Antibody Fv design against FeoA

The target is subunit A of the ferrous iron transporter FeoAB from Gammaproteobacteria. Its site spans the N-terminal stretch, a glycine-containing loop leading into a basic helix, and a short helix and strand near the C-terminus. Structures and outcomes alike come from computational predictions assessed at the interface, not from measurements.

Target sequence: MTSQPLNSIPVGHKVRLNAIQGGRQLTRRLLALGISLGSEFEVINHRDHGVVVAREQNRVALGSGIASKLSVELLD

Starting Fv: VH: EVQLQQSGVELVRAGSSVKMSCKASGYTITDHATNWVKQRPGQGLEWIGYNYAGFNLITYNEKFKGKTTLTVDKSSNTAYMQLRSLTSEDSAVYFCARLRPTYTDNSIDYWGQGTTLTVSS VL: DIQMTQIPSSLSASLGDRVSISCRASQDILGELNWYQQKPDGTIKLLIYFADKLYSGVPSRFSGSGSGTDYSLTISNLEQEDIATYFCQQDFSNPLTFGGGTKLEIK

In silico complex, binder last:
């Protein structure tokens, strides 16, 4: 299936991160937040200009620019 | 070869609307976000928004949200931007541009030639 | 909104010179910074993405650097075809925003 940007995923769906469409500085920051290729997480909420995701027991708020750079595949 | 061909010069009256086109060739328009950018003399470049039609995802700069409507006609491989309630402040060159959603590159890589809009009183 | 401040606004240099253009973001953009060239006829092309990555087909005399809030574009060995206006642009946060531009002239 074709990957799609994270900010296009409806609330309640689980996804796997297939690509980070950003540079090495952004990629390092995401890794520090526990977000790397192959990470699986659930979209919990869409808020103004961003997305909140959950991975295990952690929640991460991602701005809309960053969310659009995360290419994911649906797991459902 | 990737190309974005924009509609020609528009001369329109204040208070009216205009709809500009951006025809993509060399790629399928739904596979990429199409960005729109305004350039006024002496004011640089302003991002209007994008339409990622393959995912029904349209994002506007809040500044332009009530002024503009972005659409895509998948059958003609063409993106459109409509501007309404035109004033002299809308006189500018408007560009469409492709976002490159590949694994290694996520940047605006191809730009149309621009459409010049002149709003007369 | 992230404001992008570009310095200088205009620049005059000789063929073969090395010039640098500065771009400052109002907040950390983690290197999510692009550089564009707008030729006198109005056409716009991508030069640099991710702050320091050279876009395919762009001459190696163009280079970018920076992190955090401070970025620069360097053009070495200026050629006649480098007459253009140069813009930085961040894509870290919506709305996408551009610097005010630097008009480069060859004297």
């Amino acid at each position: 299936m074709t990957s799609q940007p994270l900010n296009s995923i409806p609330v309640g769906h689980k996804v796997r991160l297939n690509a980070i469409q950003g540079g090495r500085q952004l990629t390092r920051r995401l890794l520090a937040l526990g977000i790397s290729l192959g990470s699986e997480f659930e979209v919990i909420n869409h808020r103004d200009h961003g997305v909140v995701v959950a991975r295990e027991q952690n929640r991460v708020a991602l701005g809309s620019g960053i969310a659009s750079k995360l290419s994911v595949e649906l797991l459902d | 070869e990737v190309q974005l061909q924009q509609s020609g010069v528009e001369l329109v009256r204040a208070g009216s609307s205009v709809k500009m086109s951006c025809k993509a060739s060399g790629y399928t328009i739904t596979d990429h976000a199409t960005n729109w950018v305004k350039q006024r003399p002496g004011q640089g470049l302003e991002w209007i928004g994008y339409n990622y039609a393959g995912f029904n995802l349209i994002t506007y700069n809040e500044k332009f949200k009530g002024k503009t409507t972005l659409t895509v006609d998948k059958s003609s491989n063409t993106a459109y931007m409509q501007l309404r309630s035109l004033t002299s402040e809308d006189s500018a060159v408007y560009f469409c541009a492709r976002l490159r959603p590949t694994y290694t590159d996520n940047s605006i890589d191809y730009w149309g030639q621009g459409t010049t809009l002149t709003v007369s009183s | 909104d992230i404001q992008m401040t570009q310095i200088p606004s205009s620049l005059s240099a000789s063929l073969g010179d090395r010039v640098s253009i500065s771009c400052r973001a109002s907040q950390d953009i983690l290197g999510e910074l692009n550089w564009y060239q707008q030729k006198p006829d109005g056409t716009i092309k991508l030069l640099i993405y991710f702050a320091d990555k050279l876009y395919s087909g762009v001459p190696s005399r163009f280079s970018g650097s920076g992190s955090g809030t401070d970025y620069s574009l360097t053009i070495s060995n200026l050629e006649q075809e480098d007459i253009a206006t140069y813009f930085c642009q961040q894509d870290f946060s919506n709305p996408l925003t551009f610097g005010g531009g630097t008009k480069l002239e060859i004297k």

The prefixes H: and L: mark the binder's heavy and light chains, and unprefixed residues belong to the target. Numbering is sequential along each chain. Each round mutates the incumbent, the best design so far.

Round 1. In the H:Y52F, H:L57W, L:F50Q variant, the predicted hold on the target is far weaker. In the incumbent's CDR-H2, H:Y52 packs against P5 and H:L57 grazes P5, N7 and S8, while L:F50 in CDR-L2 covers G22 and G23. Glycines expose backbone that suits a flat ring, so glutamine may be a poor substitute, but the variant has no reliable pose to confirm this.

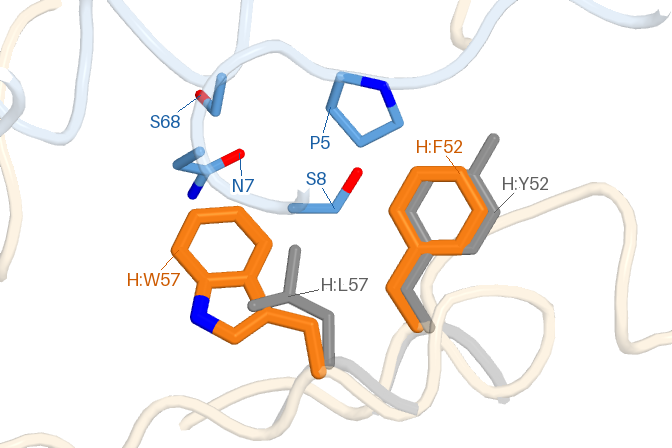
H:L57W and H:Y52F laid onto the incumbent's pose near P5, N7, S8 and S68, with old side chains gray, new ones orange and target residues blue. The close-ups each come from a single predicted structure, whose polar contacts are dashed; the text follows the consensus of the predictions, so the two can differ.

Round 2. The H:N106S, L:G31T, L:D52Y variant is dropped, with much worse predicted binding. H:N106 in CDR-H3 rests against Q21, L:G31 in CDR-L1 brushes Q25, and L:D52 forms a salt bridge with R24. Tyrosine cannot supply that charge, and threonine adds bulk near the helix. Either could matter, but the new placement is uncertain.

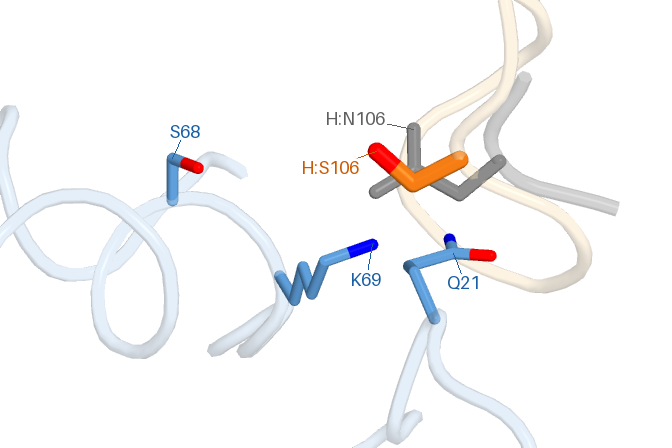
H:N106S laid onto the incumbent's pose beside Q21, S68 and K69.

Round 3. Computed against the incumbent, H:Y52D, L:F50V and L:F92Q are strongly negative for binding. Three rings go at once: those on P5, on the glycine pair and, from CDR-L3, on I66. No dependable pose emerges, and lost nonpolar packing is a plausible cause.

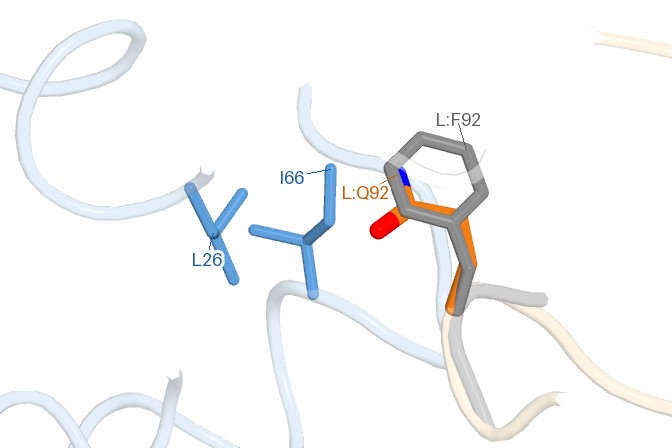
L:F92Q laid onto the incumbent's pose beside L26 and I66.

Round 4. The prediction for H:F55H, H:Y103H and L:F50Y is severely impaired binding. H:F55 in CDR-H2 lies against Q4 and P5, and H:Y103 in CDR-H3 packs against A19 with a backbone hydrogen bond to Q21. All three replacements, including the one over the glycines, stay aromatic but are more polar. The variant finds no settled pose, so keeping rings is not enough here.

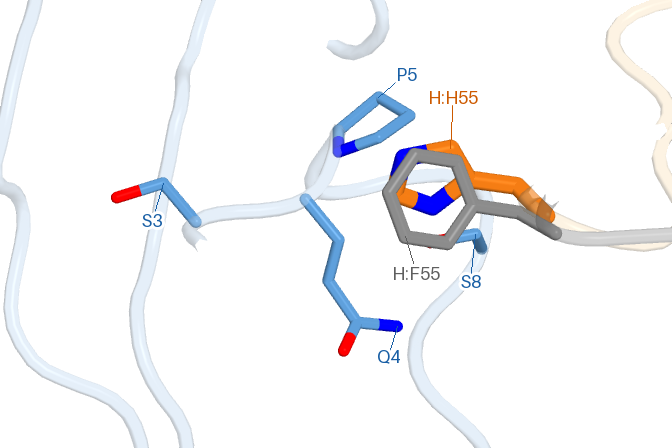
H:F55H laid onto the incumbent's pose near S3, Q4, P5 and S8.

Round 5. In the H:Y103H, L:D91W variant, the modelled hold is much weaker. Besides altering the ring on A19, the pair removes the CDR-L3 salt bridge from L:D91 to K69. Replacing a small acid with a bulky neutral indole is the likelier problem, though the pose is too uncertain to tell.

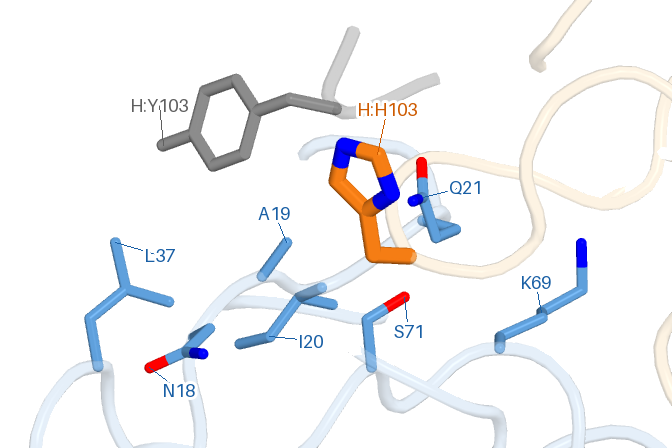
H:Y103H laid onto the incumbent's pose near A19, I20, Q21 and S71.

Round 6. The H:F55L, L:N94T variant is dropped, as it is predicted to bind far worse. Leucine offers Q4 and P5 no flat face, and threonine may not reach S64, to which L:N94 in CDR-L3 hydrogen-bonds. Without a credible pose, both explanations remain conjecture.

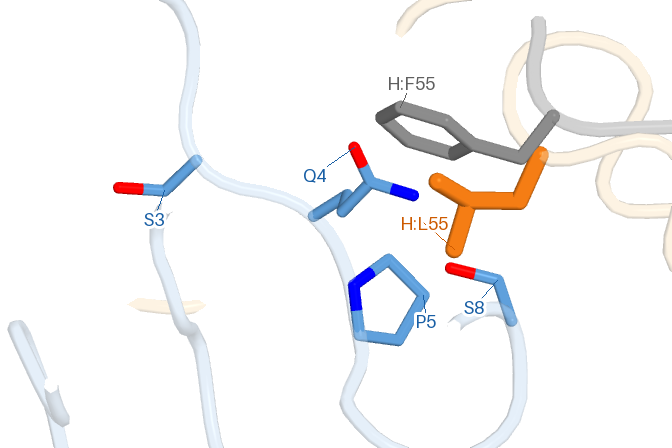
H:F55L laid onto the incumbent's pose near S3, Q4, P5 and S8.

Round 7. Computed against the incumbent, H:A33Y, H:P101W and L:N94Y are positive for binding, and all three carry forward. H:P101 in CDR-H3 only grazes Q21, whereas tryptophan packs against S3, Q4, P5, Q21 and S71 and hydrogen-bonds to Q21 and the S68 backbone. L:Y94 bonds to S64 through its backbone, packs against S64 and G65, and adds a hydrogen bond to S68. In CDR-H1, H:Y33 lightly touches P5, N7 and S68, where alanine has no steady contact. H:F55 also gains packing on S8, and H:L57 on N7 and S8. Large aromatics appear to fill unused space, though their individual shares are unknown.

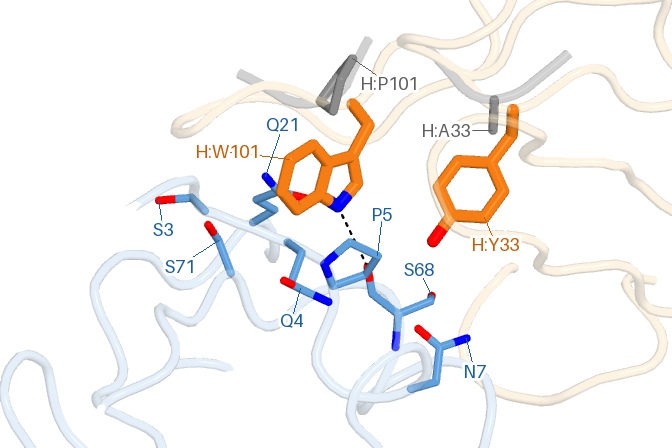
H:P101W and H:A33Y among S3, Q4, P5, N7, Q21, S68 and S71.

Round 8. The model's verdict on H:Y33D, H:W101Q and H:N106H is greatly impaired binding. Two newly added rings disappear, along with an asparagine that now packs against Q21 and K69 and bonds to Q21 and the S68 backbone. The pose becomes unreliable, perhaps because glutamine cannot match tryptophan's broad surface.

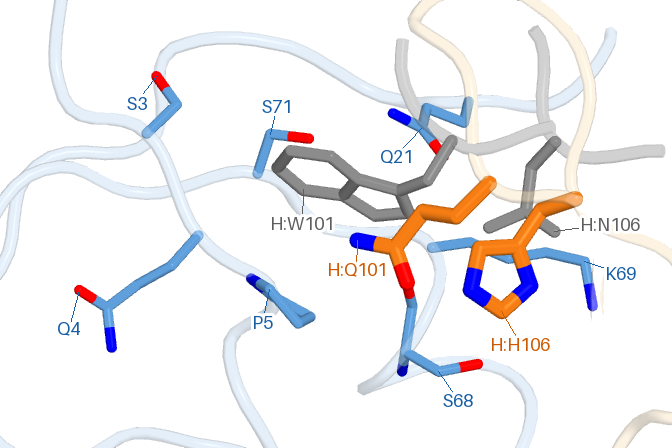
H:W101Q and H:N106H near P5, Q21, S68, K69 and S71.

Round 9. In the H:L57Q, L:E32D variant, the predicted hold is far weaker. H:L57 packs against N7 and S8. L:E32 in CDR-L1 bonds to the G23 backbone, packs against L26 and K69, and forms a salt bridge with K69. Aspartate keeps the charge but may be too short to do all this. No firm pose separates that effect from the loss of leucine.

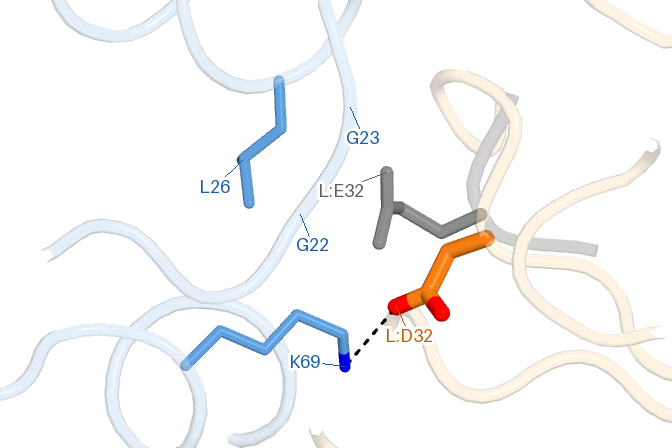
L:E32D beside G22, G23, L26 and K69.

Round 10. The H:Y103N, H:N106D, L:L30W variant is dropped, with much poorer predicted binding. The mutations remove the ring on A19, put a charge into the H:N106 hydrogen-bond network, and enlarge the CDR-L1 leucine that fits against L26 and R29. Crowding or a poorly paired charge could be responsible, but the new contacts are unresolved.

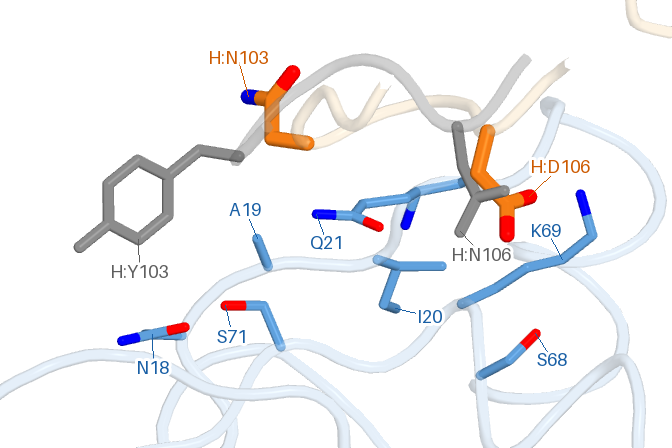
H:N106D and H:Y103N laid onto the incumbent's pose near A19, Q21, S68 and K69.

Round 11. Computed against the incumbent, H:Y52E and H:D105T are strongly negative for binding. H:D105 in CDR-H3 only brushes Q21, while H:Y52 packs against P5. The variant lacks a trustworthy pose. As in round 3, an acid replaces the ring facing proline, which suggests that this spot prefers a nonpolar surface.

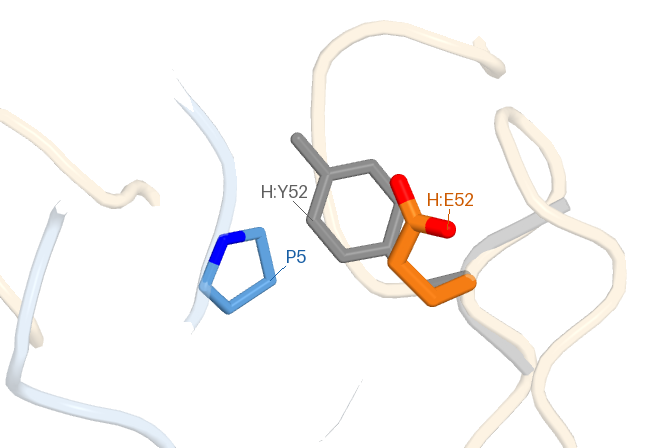
H:Y52E laid onto the incumbent's pose beside P5.

Round 12. The prediction for H:T102G, H:T104G and H:N106S is improved binding, and this CDR-H3 trio carries forward. H:G102 keeps threonine's backbone bond to Q21, and H:G104 grazes I20 as well as Q21. H:S106 retains only the packing on Q21, losing asparagine's hydrogen bonds and K69 contact. H:W101 gains packing on S68 and K69 but gives up S3, Q4 and its Q21 hydrogen bond. These contacts do not explain the gain, although smaller residues may let the loop settle more easily. Serine's presence here suggests it was not the sole problem in round 2.

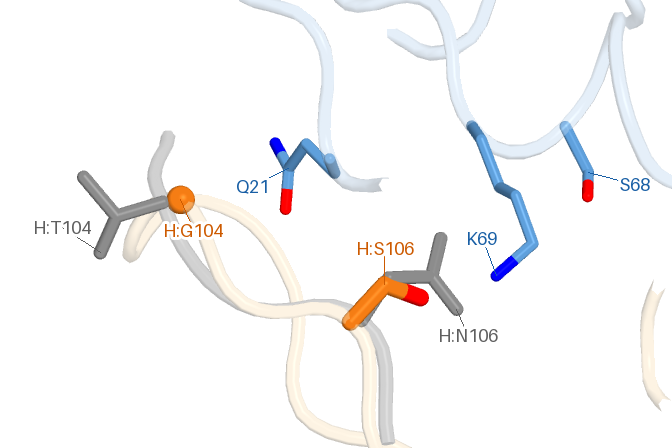
H:N106S and H:T104G near Q21, S68 and K69.

Round 13. In the H:Y52F, L:F92I variant, the predicted hold is stronger, and it becomes the incumbent. H:F52 still packs against P5, so the hydroxyl seems dispensable, and round 1 more likely suffered from its other mutations. L:I92 keeps the packing on I66 and extends backbone-to-backbone bonding from G65 alone to G65 and I66. A compact hydrophobe may let the backbones align better. Elsewhere, H:Y33 bonds to the S68 backbone, the L:G31 backbone bonds to Q25, and H:W101 trades packing on S68 and K69 for Q4.

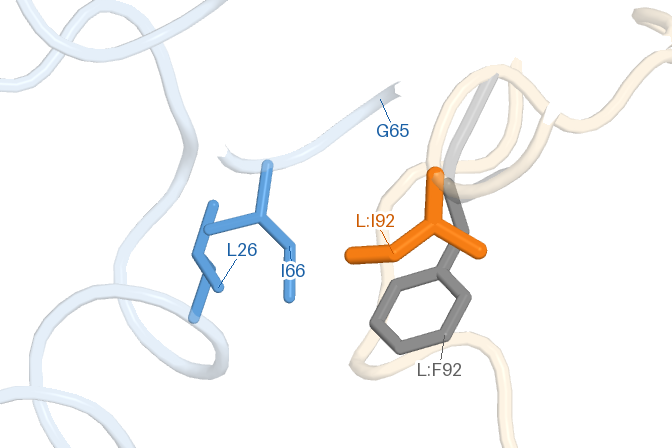
L:F92I beside L26, G65 and I66.

Round 14. The H:R100G, H:D105P variant brings no clear gain or loss in predicted binding, so the incumbent stays. H:R100 in CDR-H3 has no steady contact, and glycine merely grazes Q21. The backbone bonds from H:D105 and H:G104 to Q21 vanish, and H:S106 gains one to K69, possibly compensating. L:K53 also comes near the like-charged R24.

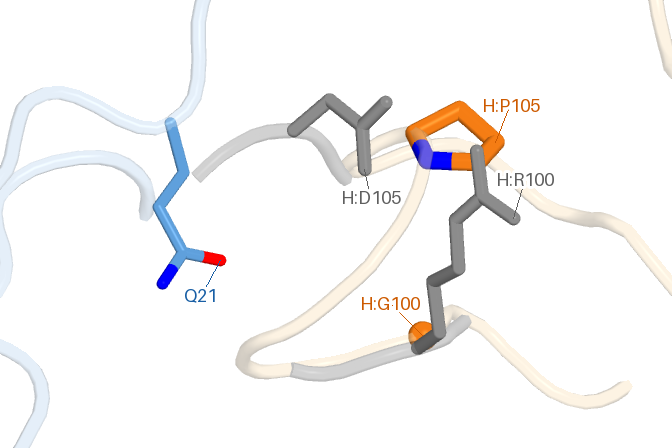
H:D105P and H:R100G near Q21.

Round 15. Computed against the incumbent, H:R100G and H:Y103T are about flat for binding and are not kept. H:Y103 by now only brushes Q21, threonine makes no steady contact, and H:G100 again grazes Q21. H:S106 gains a hydrogen bond to Q21 as H:G104 loses its own. Neither original side chain appears essential in this version of the loop.

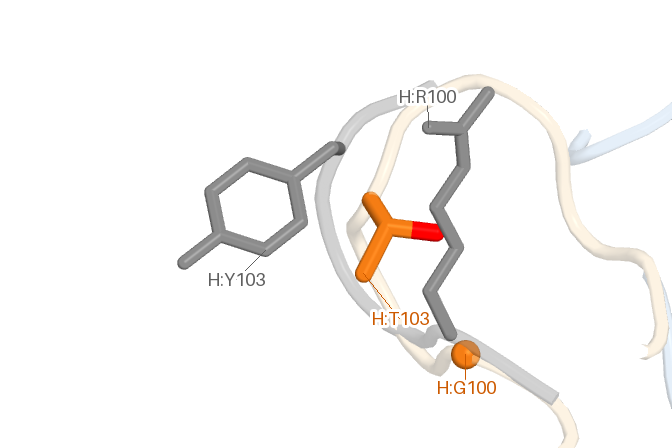
Close-up of H:Y103T and H:R100G, with no target residue near enough to be drawn.

The best design is the one from round 13, carrying H:A33Y, H:Y52F, H:P101W, H:T102G, H:T104G, H:N106S, L:F92I and L:N94Y. It has a confidently modelled interface and is predicted to bind far better than the start.

Final Fv: VH: EVQLQQSGVELVRAGSSVKMSCKASGYTITDHYTNWVKQRPGQGLEWIGYNFAGFNLITYNEKFKGKTTLTVDKSSNTAYMQLRSLTSEDSAVYFCARLRWGYGDSSIDYWGQGTTLTVSS VL: DIQMTQIPSSLSASLGDRVSISCRASQDILGELNWYQQKPDGTIKLLIYFADKLYSGVPSRFSGSGSGTDYSLTISNLEQEDIATYFCQQDISYPLTFGGGTKLEIK

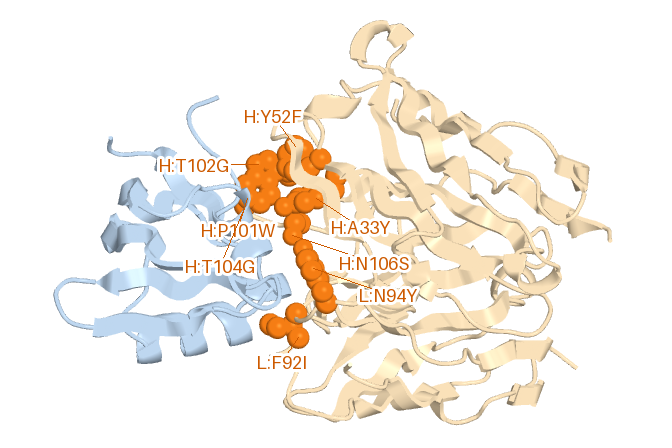
The whole final complex, with the target pale blue, the binder pale orange and side chains that differ from the start as orange spheres.

Against this target, the predictions favor aromatic and nonpolar cover for the N-terminal stretch: H:F52 and H:F55 on P5, H:L57 on N7 and S8, and H:W101 spanning Q4, P5, Q21 and S71. They favor small CDR-H3 residues around Q21, which is held largely through backbone bonds. The segment from S64 to S68 suits hydrophobic L:I92 on I66, with tyrosines at H:33 and L:94 to hydrogen-bond to S68.

Around the basic helix, the favored design keeps L:F50 over G22 and G23 and L:L30 on L26 and R29. Acids meet the positive charges: L:E32 and L:D91 pair with K69, L:D52 with R24, and L:D28 with R29. The predictions disfavor variants that put acids against P5, remove or shorten the acids at K69 and R24, or replace L:F50, H:F55 or H:W101. Every round combines mutations, so these preferences are inferences from groups of changes.